# Editing an antibody Fv against an HMA domain-containing protein from Bacteroidota

Target sequence: MCSNSINKSLKSIDFVDNVKPNIKTSTFEITFKPSAKVDFDQLKKKVEDAGFTVANFVAAINFNNIQAKTSQPVKVGDKTFYILNARDQNLNGNTEVRIVNKGFVSGKESKKITLATTSPARGVYNVTI

Starting Fv, numbered sequentially along each chain: VH: QVQLQESGAEVMKPGASVKISCKATGYTFIDYIIEWMKQRPGGGLEYIGEIDPEDGDIYYNEKFKGKATFTADTSSNTAYMQLSSLTSEDSAVYYCARSQEGLNYWGQGTTLTVSS VL: DIELTQSPATLSVTPGDSVSLSCRASQSVSYSFHWYQQKSHEPPRLLIKYIRGLASGIPSRFSGSGSGTDFTLSINSVETEDFGMYFCGQLHGDLMTFGGGTKLEIK

Predicted starting complex, target first:
């Protein structure tokens, strides 16, 4: 019952509204309270506190007509994204991004990724789309 | 500039063993995983497995367990693949590659011919 | 194991044509999906990383698209240096698999 430990840990976060486990994929779908400042590093920490590691962290980000270029920073709210596989493209509306900072992917996968910034400040993320 | 230099072509008899080398230059060897691939004359690519030179962690594709053995020598920045009990099915070009956002640097290939 | 099926096996075109190469997976693949180019007597070369990202030194006439099980490599206005073999590759867990390739040849 490893999912119960992770579920409890995630639900303890004040900005978390709901946690929906998916046993088939071993994933957790998290919804947030309205107007909350969401902290992805706190979510990662709570999974770690439950005795597990993050291997796949996907967030839905609402971009507002942003022209994306490879490894150029994009600001959305209080977060900055470096999109590693972007092409000269417009991002508008909800886009799923996968966070690939150290600690958000496995150690082996992390060795296979070139990050745009290797020691990002809190709220700064390397992502793929 | 990153370079992977493989050892030269080999002609071997069935039942023998061969050791292919992959010498890395232009980067910090232990920071990256080395992948090994086989390419048959028809052009198909097969993944053999990988080695992390930092800690010696290895993965073998099940198809190649018992056939391939990986080692790495951090003093010479060289990865090795040994192929044992050679048959004609082992005749192919063998590549090493560095794993970073896909296989971004490849060795030039080592041609192995197994014939009686 | 995820099988990758490329089609067509051979594509004959005139320089200046625009083409699309297909790669289908037997089950859904992750972002770790890449395209490679291999010219005669050369090792493969990374062309497209992570489905749509242009690898270093690759001309912008190349593009990748797709998701799930269906992926496409597009070449806008083929040039003479583009003829050769193209194959897709993906990583799932620890196992890489490759498509059988598409040969792009002059008509």
């Amino acid at each position: 019952m490893c999912s119960n430990s992770i579920n409890k840990s995630l639900k303890s976060i004040d900005f978390v509204d709901n946690v929906k486990p998916n046993i088939k994929t071993s994933t957790f779908e998290i919804t947030f309270k309205p107007s909350a400042k969401v902290d992805f590093d706190q979510l990662k920490k709570k999974v770690e506190d439950a005795g597990f590691t993050v291997a796949n962290f996907v967030a839905a980000i609402n971009f507002n007509n942003i022209q994306a270029k490879t490894s150029q920073p994009v600001k959305v709210g209080d977060k900055t994204f470096y999109i590693l596989n972007a092409r000269d493209q417009n991002l508008n509306g909800n886009t799923e991004v996968r966070i690939v900072n150290k600690g958000f992917v496995s150690g082996k996968e992390s060795k296979k990724i070139t990050l745009a910034t290797t020691s990002p400040a809190r709220g700064v993320y390397n992502v793929t789309i | 500039q990153v370079q992977l230099q493989e050892s030269g072509a080999e002609v071997m008899k069935p039942g023998a063993s061969v050791k292919i080398s992959c010498k890395a230059t232009g980067y910090t060897f232990i920071d990256y995983i080395i992948e090994w691939m086989k390419q048959r004359p028809g052009g198909g690519l097969e993944y053999i497995g990988e080695i992390d030179p930092e800690d010696g962690d290895i993965y073998y594709n099940e198809k190649f367990k018992g056939k391939a053995t990986f080692t790495a020598d951090t003093s010479s920045n060289t990865a090795y693949m040994q192929l044992s009990s050679l048959t004609s099915e082992d005749s192919a070009v063998y590549y090493c590659a560095r794993s970073q956002e896909g296989l971004n640097y490849w060795g030039q290939g080592t041609t192995l011919t197994v014939s009686s | 194991d995820i099988e990758l099926t490329q089609s067509p096996a051979t594509l004959s075109v005139t320089p200046g044509d625009s083409v699309s190469l297909s790669c289908r997976a037997s089950q859904s693949v992750s972002y770790s999906f890449h395209w490679y180019q291999q010219k005669s007597h050369e090792p493969p070369r990374l062309l497209i990383k992570y489905i749509r990202g242009l690898a270093s030194g690759i001309p912008s006439r190349f593009s990748g698209s797709g998701s799930g099980t269906d992926f496409t490599l597009s070449i806008n206005s083929v040039e003479t240096e583009d003829f050769g073999m193209y194959f897709c590759g993906q990583l799932h867990g620890d196992l890489m698999t490759f498509g059988g390739g598409t040969k792009l040849e002059i008509k």

All structures and changes in binding described here are computed predictions, not measurements.

## Step 1: VH p.Ile33Phe

Is VH p.Ile33Phe favourable or unfavourable for binding?

Prediction: Favourable. This variant becomes the template, the best design so far, on which the next edit is made.

Ile33, in CDR-H1, packs against Lys108, Lys111 and Lys112 on a target helix, and Phe33 meets the same residues. Lysine carries its charge at the end of a long hydrocarbon stem, and a broad aromatic ring probably covers these stems better than isoleucine does.

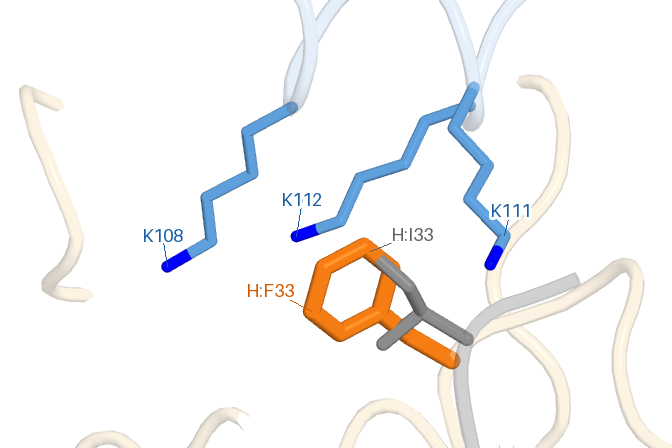
VH p.Ile33Phe beside target Lys108, Lys111 and Lys112, with the old side chain in gray, the new one in orange and the target's residues in blue. In every panel, a dashed line is a polar contact in that particular model; the description keeps to bonds found in a majority of the models.

## Step 2: VH p.Ser99Trp

Does VH p.Ser99Trp make this Fv a better binder?

Prediction: No, a worse one. The template keeps Ser99.

In CDR-H3, Ser99 rests against target Lys112. Tryptophan keeps that contact and adds a hydrogen bond to the lysine's backbone, so the contacts alone do not explain the loss. Its bulk may be hard to accommodate where a small serine fits.

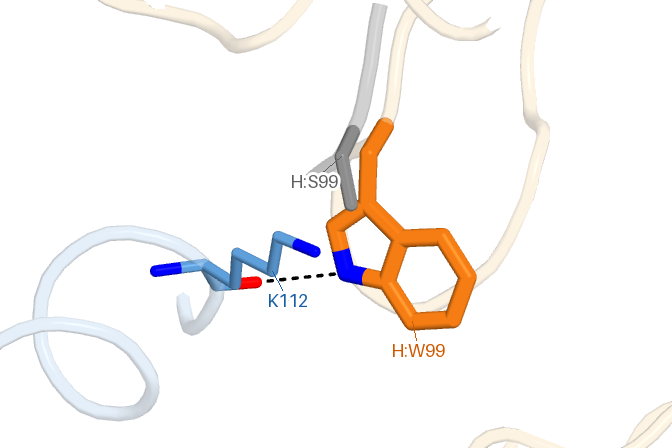
VH p.Ser99Trp beside target Lys112.

## Step 3: VH p.Glu101Leu

Is the VH p.Glu101Leu variant worth pursuing for binding?

Prediction: No, it binds far worse, and the edit is dropped.

Glu101, also in CDR-H3, makes a backbone-to-backbone hydrogen bond with target Lys112 and packs against Thr114 in the following loop. With leucine, the complex cannot be modelled reliably, so there are no new contacts to compare. One possibility is that a purely hydrocarbon side chain suits this polar spot poorly.

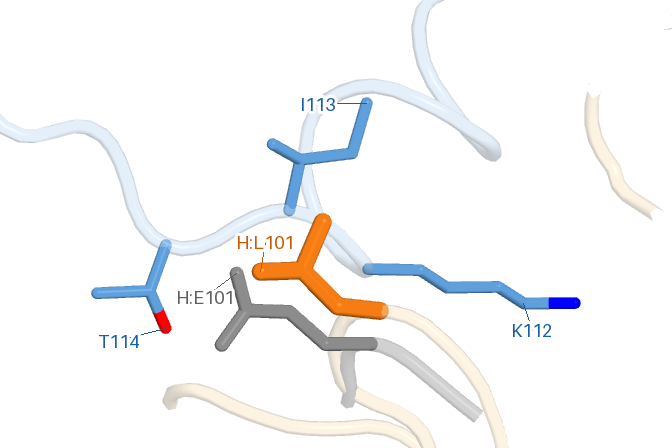
VH p.Glu101Leu with target Lys112, Ile113 and Thr114.

## Step 4: VH p.Glu101Gln

Does VH p.Glu101Gln leave the Fv binding better or worse than the template?

Prediction: Neither; binding looks about equal. Glu101 stays.

Glutamine preserves the backbone bond to target Lys112 and the packing on Thr114, and adds a hydrogen bond to the Thr114 backbone. It resembles glutamate in shape but is uncharged. Taken with the leucine result, this suggests that the position needs polarity more than a negative charge.

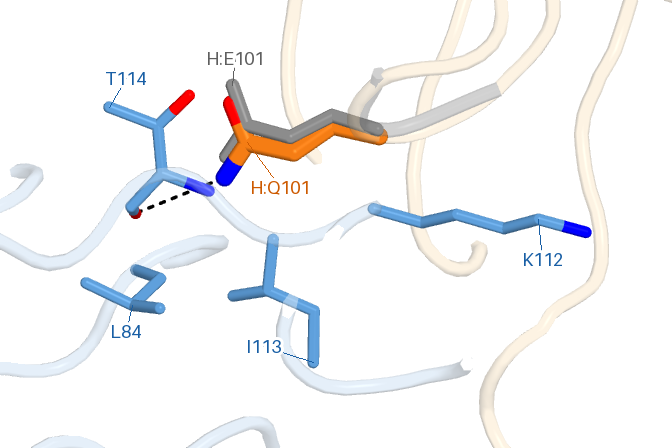
VH p.Glu101Gln with target Leu84, Lys112, Ile113 and Thr114.

## Step 5: VH p.Asp31Ser

What is the net effect on binding when the template receives VH p.Asp31Ser?

Prediction: No net effect to speak of, and the template is unchanged.

Asp31 in CDR-H1 only grazes target Lys111, as does serine. An acid near a lysine can look useful, but this one forms no salt bridge, which probably explains why its charge is dispensable.

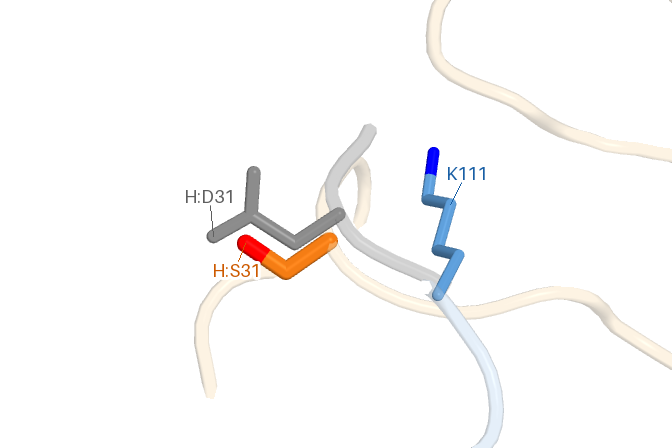
VH p.Asp31Ser near target Lys111.

## Step 6: VL p.Tyr31Leu

If the VL p.Tyr31Leu variant were built, would it beat the template at binding the target?

Prediction: Probably not; they would be about even. The edit is set aside.

Tyr31 in CDR-L1 lies against target Arg98 and Thr128, both in strands, and the terminal Ile129. Leucine keeps the Arg98 and Thr128 contacts but loses Ile129, while VH Gln100 picks up packing on target Lys112. The aromatic ring does not appear essential here.

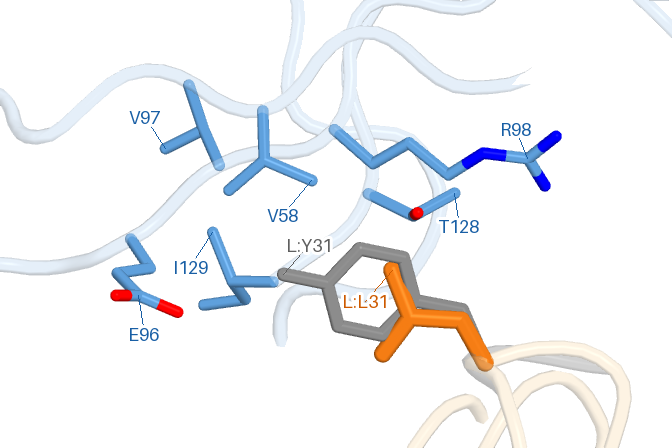
VL p.Tyr31Leu with target Val58, Glu96, Val97, Arg98, Thr128 and Ile129.

## Step 7: VH p.Glu54Asp

Is VH p.Glu54Asp favourable or unfavourable for binding?

Prediction: Neither; it looks neutral. The template retains Glu54.

Glu54 in CDR-H2 forms a salt bridge with target Lys111, which the shorter aspartate hardly reaches. Lys111 also loses its hydrogen bond to the VH Ile30 backbone and its packing with VH Asp52, while VH Gln100 gains contact with target Lys112. These Lys111 contacts may be worth little, perhaps because water competes for exposed polar groups.

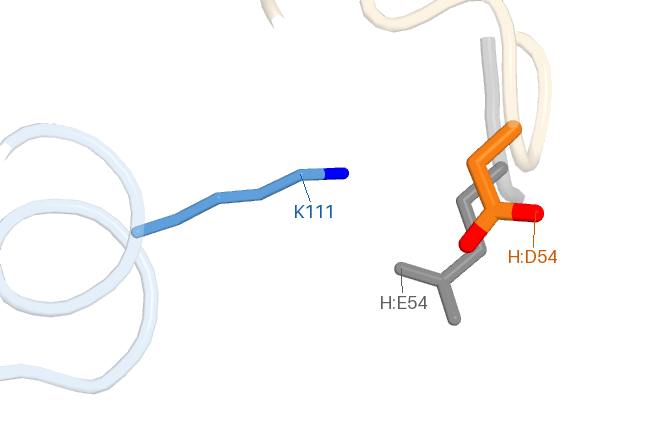
VH p.Glu54Asp near target Lys111.

## Step 8: VL p.Tyr31Arg

Does VL p.Tyr31Arg make this Fv a better binder?

Prediction: Yes, it does. Arg31 joins VH Phe33 in the template.

Arginine retains tyrosine's packing on target Arg98, Thr128 and Ile129 and adds a hydrogen bond to the backbone of Glu96. Elsewhere, VH Gln100 now packs on target Lys112, and VH Glu101 on Ile113.

The likely advantage is a long stem that packs, combined with a tip that donates hydrogen bonds; leucine offers only packing. The Gln100 contact also appears in the neutral steps 6 and 7, so it is unlikely to account for the gain alone.

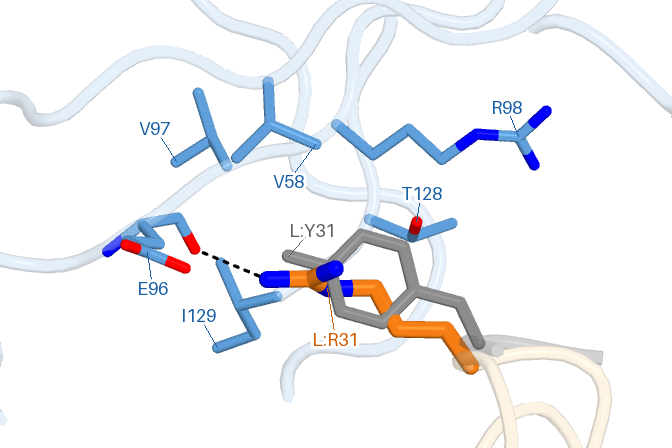
VL p.Tyr31Arg with target Val58, Glu96, Val97, Arg98, Thr128 and Ile129.

## Step 9: VL p.Arg52Leu

Is the VL p.Arg52Leu variant worth pursuing for binding?

Prediction: Not for binding, which is essentially unchanged. The template keeps Arg52 at this step.

In the template, this CDR-L2 arginine packs against the target loop residues Asn85 and Ile129. Leucine holds on to Ile129 only. Hydrocarbon contact seems sufficient here, with no evident need for a positive charge.

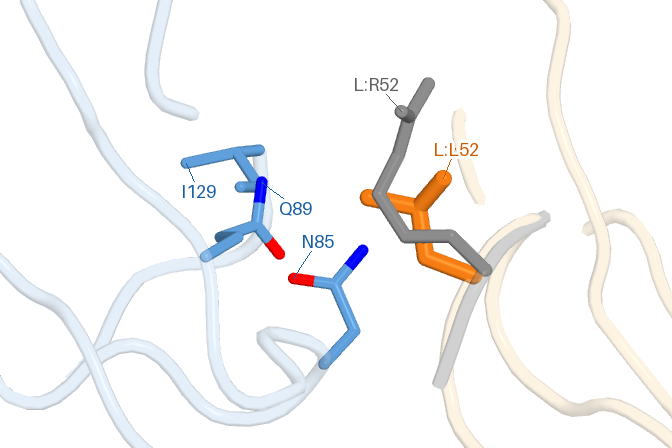
VL p.Arg52Leu with target Asn85, Gln89 and Ile129.

## Step 10: VL p.Gly53Ala

Does VL p.Gly53Ala leave the Fv binding better or worse than the template?

Prediction: Neither; the two look about equal, and Gly53 remains.

Glycine at this CDR-L2 position scarcely contacts target Asn85, whereas alanine packs against it. The added methyl group fits, but probably buries too little surface to matter.

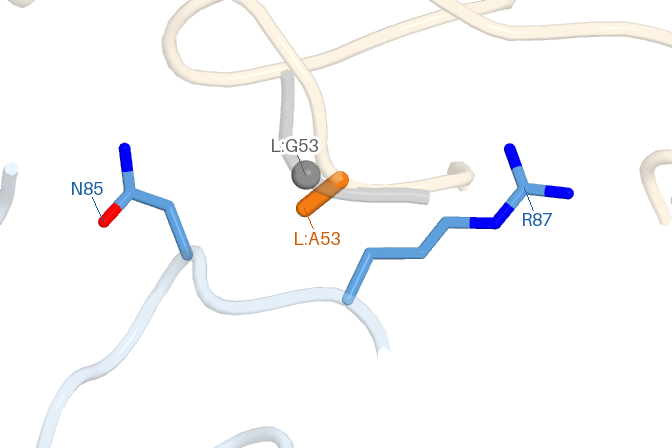
VL p.Gly53Ala with target Asn85 and Arg87.

## Step 11: VL p.Ser32Asn

What is the net effect on binding of introducing VL p.Ser32Asn?

Prediction: No appreciable effect. The edit is not carried forward.

Ser32 in CDR-L1 just brushes Glu109 on the target helix. Asparagine is longer and could donate a hydrogen bond to a carboxylate, yet its modelled contact is equally marginal.

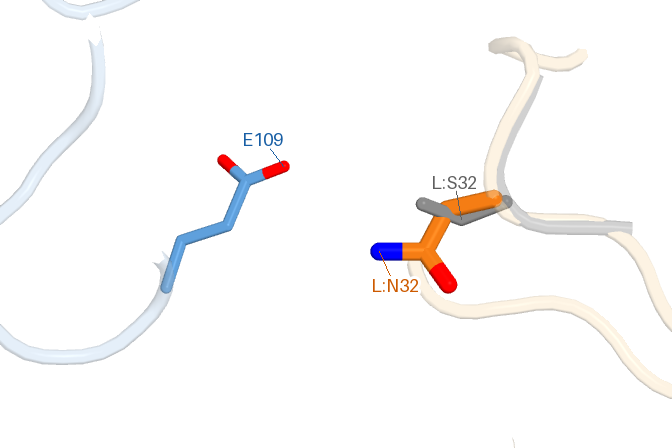
VL p.Ser32Asn near target Glu109.

## Step 12: VH p.Ile30Val

If the VH p.Ile30Val variant were built, would it outdo the template at binding?

Prediction: Probably not; they would be level. Ile30 is retained.

This CDR-H1 residue hydrogen-bonds to target Lys111 through its backbone, and valine does the same. Trimming the side chain presumably matters little because it takes no part in that bond.

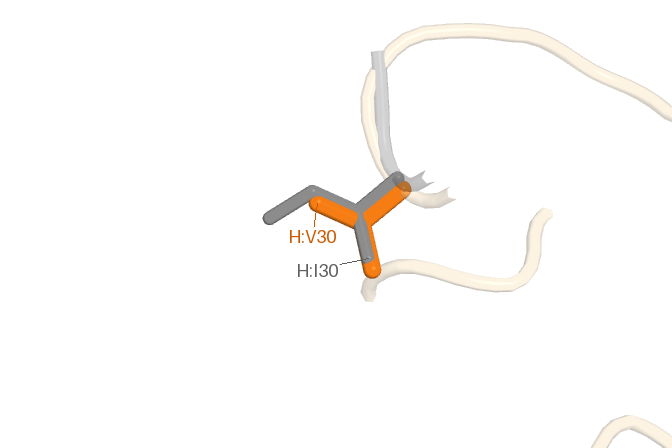
VH p.Ile30Val, with no target residue close enough to be drawn.

## Step 13: VH p.Asp52Gly, p.Tyr59Asp and p.Glu101Asp with VL p.Arg52Leu

Is the combination of VH p.Asp52Gly, VH p.Tyr59Asp, VH p.Glu101Asp and VL p.Arg52Leu favourable or unfavourable for binding?

Prediction: Favourable. All four edits enter the template.

In CDR-H2, Gly52 gives up aspartate's packing and salt bridge with target Lys111 and has no stable contact of its own. Lys111 also loses its bonds to VH Ile30 and Glu54. Meanwhile, Asp59 forms a salt bridge with target Lys108, which Tyr59 only skimmed. Lys108 also gains a salt bridge from VH Asp57 and packing from VH Glu50.

In CDR-H3, Asp101 keeps the backbone bond to target Lys112 and the packing on Ile113 and Thr114. It adds hydrogen bonds to both the backbone and side chain of Thr114, although VH Gln100 loses one to the Ile113 backbone. VL Leu52 packs on target Asn85 and Ile129 as arginine did, and VL Ser32 gains a hydrogen bond to target Arg98.

Contacts thus shift away from Lys111 and toward Lys108 and Thr114, which may underlie the gain. No single edit can take the credit, and VL p.Arg52Leu alone looks neutral in step 9.

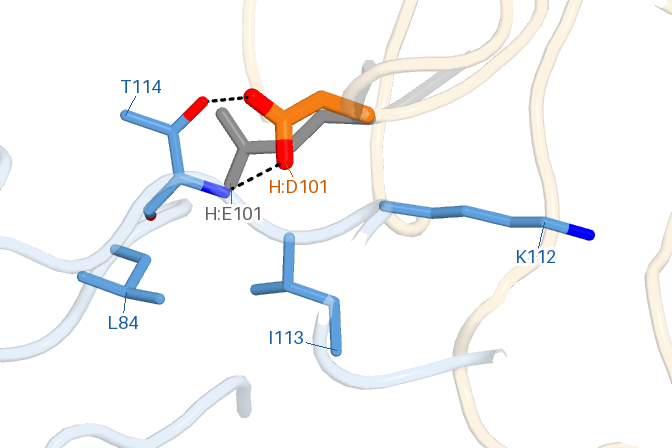
VH p.Glu101Asp with target Leu84, Lys112, Ile113 and Thr114.

## Step 14: VH p.Asp59Asn

Does VH p.Asp59Asn make this Fv a better binder?

Prediction: No, it is much the same. The template keeps Asp59.

The uncharged asparagine loses the salt bridge and only grazes target Lys108, and VH Glu50 stops packing on that lysine. Other nearby acids may satisfy its charge well enough. The Asp59 bridge is therefore unlikely to be the main source of the gain in step 13.

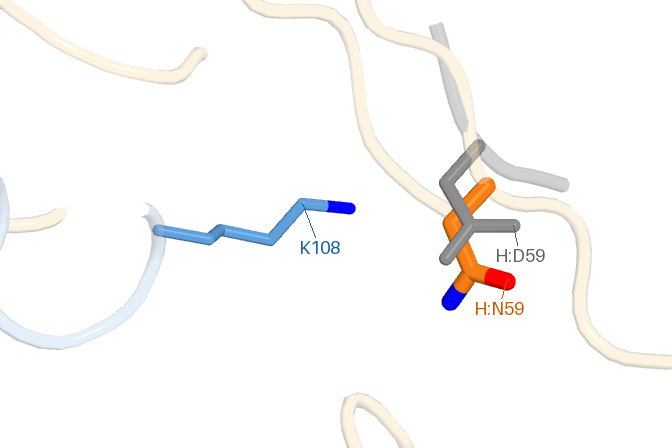
VH p.Asp59Asn near target Lys108.

## The resulting design

The best design is the template from step 13: VH: QVQLQESGAEVMKPGASVKISCKATGYTFIDYFIEWMKQRPGGGLEYIGEIGPEDGDIDYNEKFKGKATFTADTSSNTAYMQLSSLTSEDSAVYYCARSQDGLNYWGQGTTLTVSS VL: DIELTQSPATLSVTPGDSVSLSCRASQSVSRSFHWYQQKSHEPPRLLIKYILGLASGIPSRFSGSGSGTDFTLSINSVETEDFGMYFCGQLHGDLMTFGGGTKLEIK

It carries VH p.Ile33Phe, p.Asp52Gly, p.Tyr59Asp and p.Glu101Asp, with VL p.Tyr31Arg and p.Arg52Leu. It is predicted to bind far better than the starting Fv, and its interface is modelled with confidence.

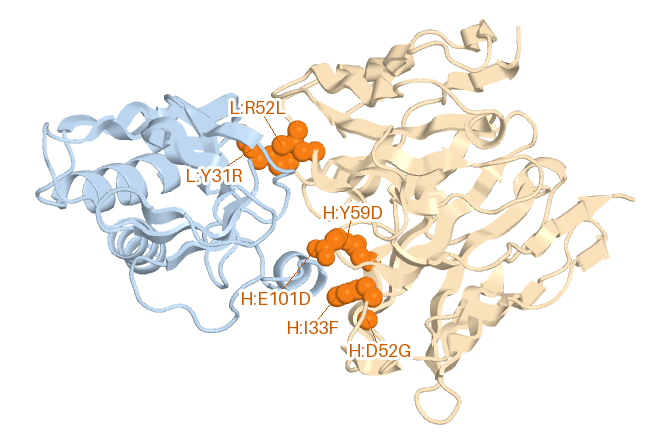
The whole final complex, with the target in pale blue, the binder in pale orange and the side chains that differ from the start as orange spheres.

## What this target wants from a binder

On the target's lysine-rich helix, the predictions favour an aromatic ring at VH 33, with acids nearby. VH Glu35 and Glu50 pair with target Lys112, and VH Glu50, Asp57 and Asp59 with Lys108. Of these acids, only Asp59 is tested by removing its charge, and that charge appears dispensable, as do the salt bridges to target Lys111.

At target Lys112 to Thr114, they favour a small residue at VH 99 and a polar one at VH 101, where aspartate serves in the best design. Tryptophan at VH 99 and especially leucine at VH 101 are the choices to avoid.

On the target strands, they favour arginine at VL 31, which packs across Arg98, Thr128 and Ile129 and, in the final model, also forms a salt bridge with Glu96. VL Tyr50 and the framework backbone at VL Ser60 and Phe62 contact the target loop at Asn85 and Arg87, though none is tested by an edit. VL 52 accepts arginine or leucine, and the modest edits tried at VH 30, 31 and 54 and VL 32 and 53 offer no predicted gain.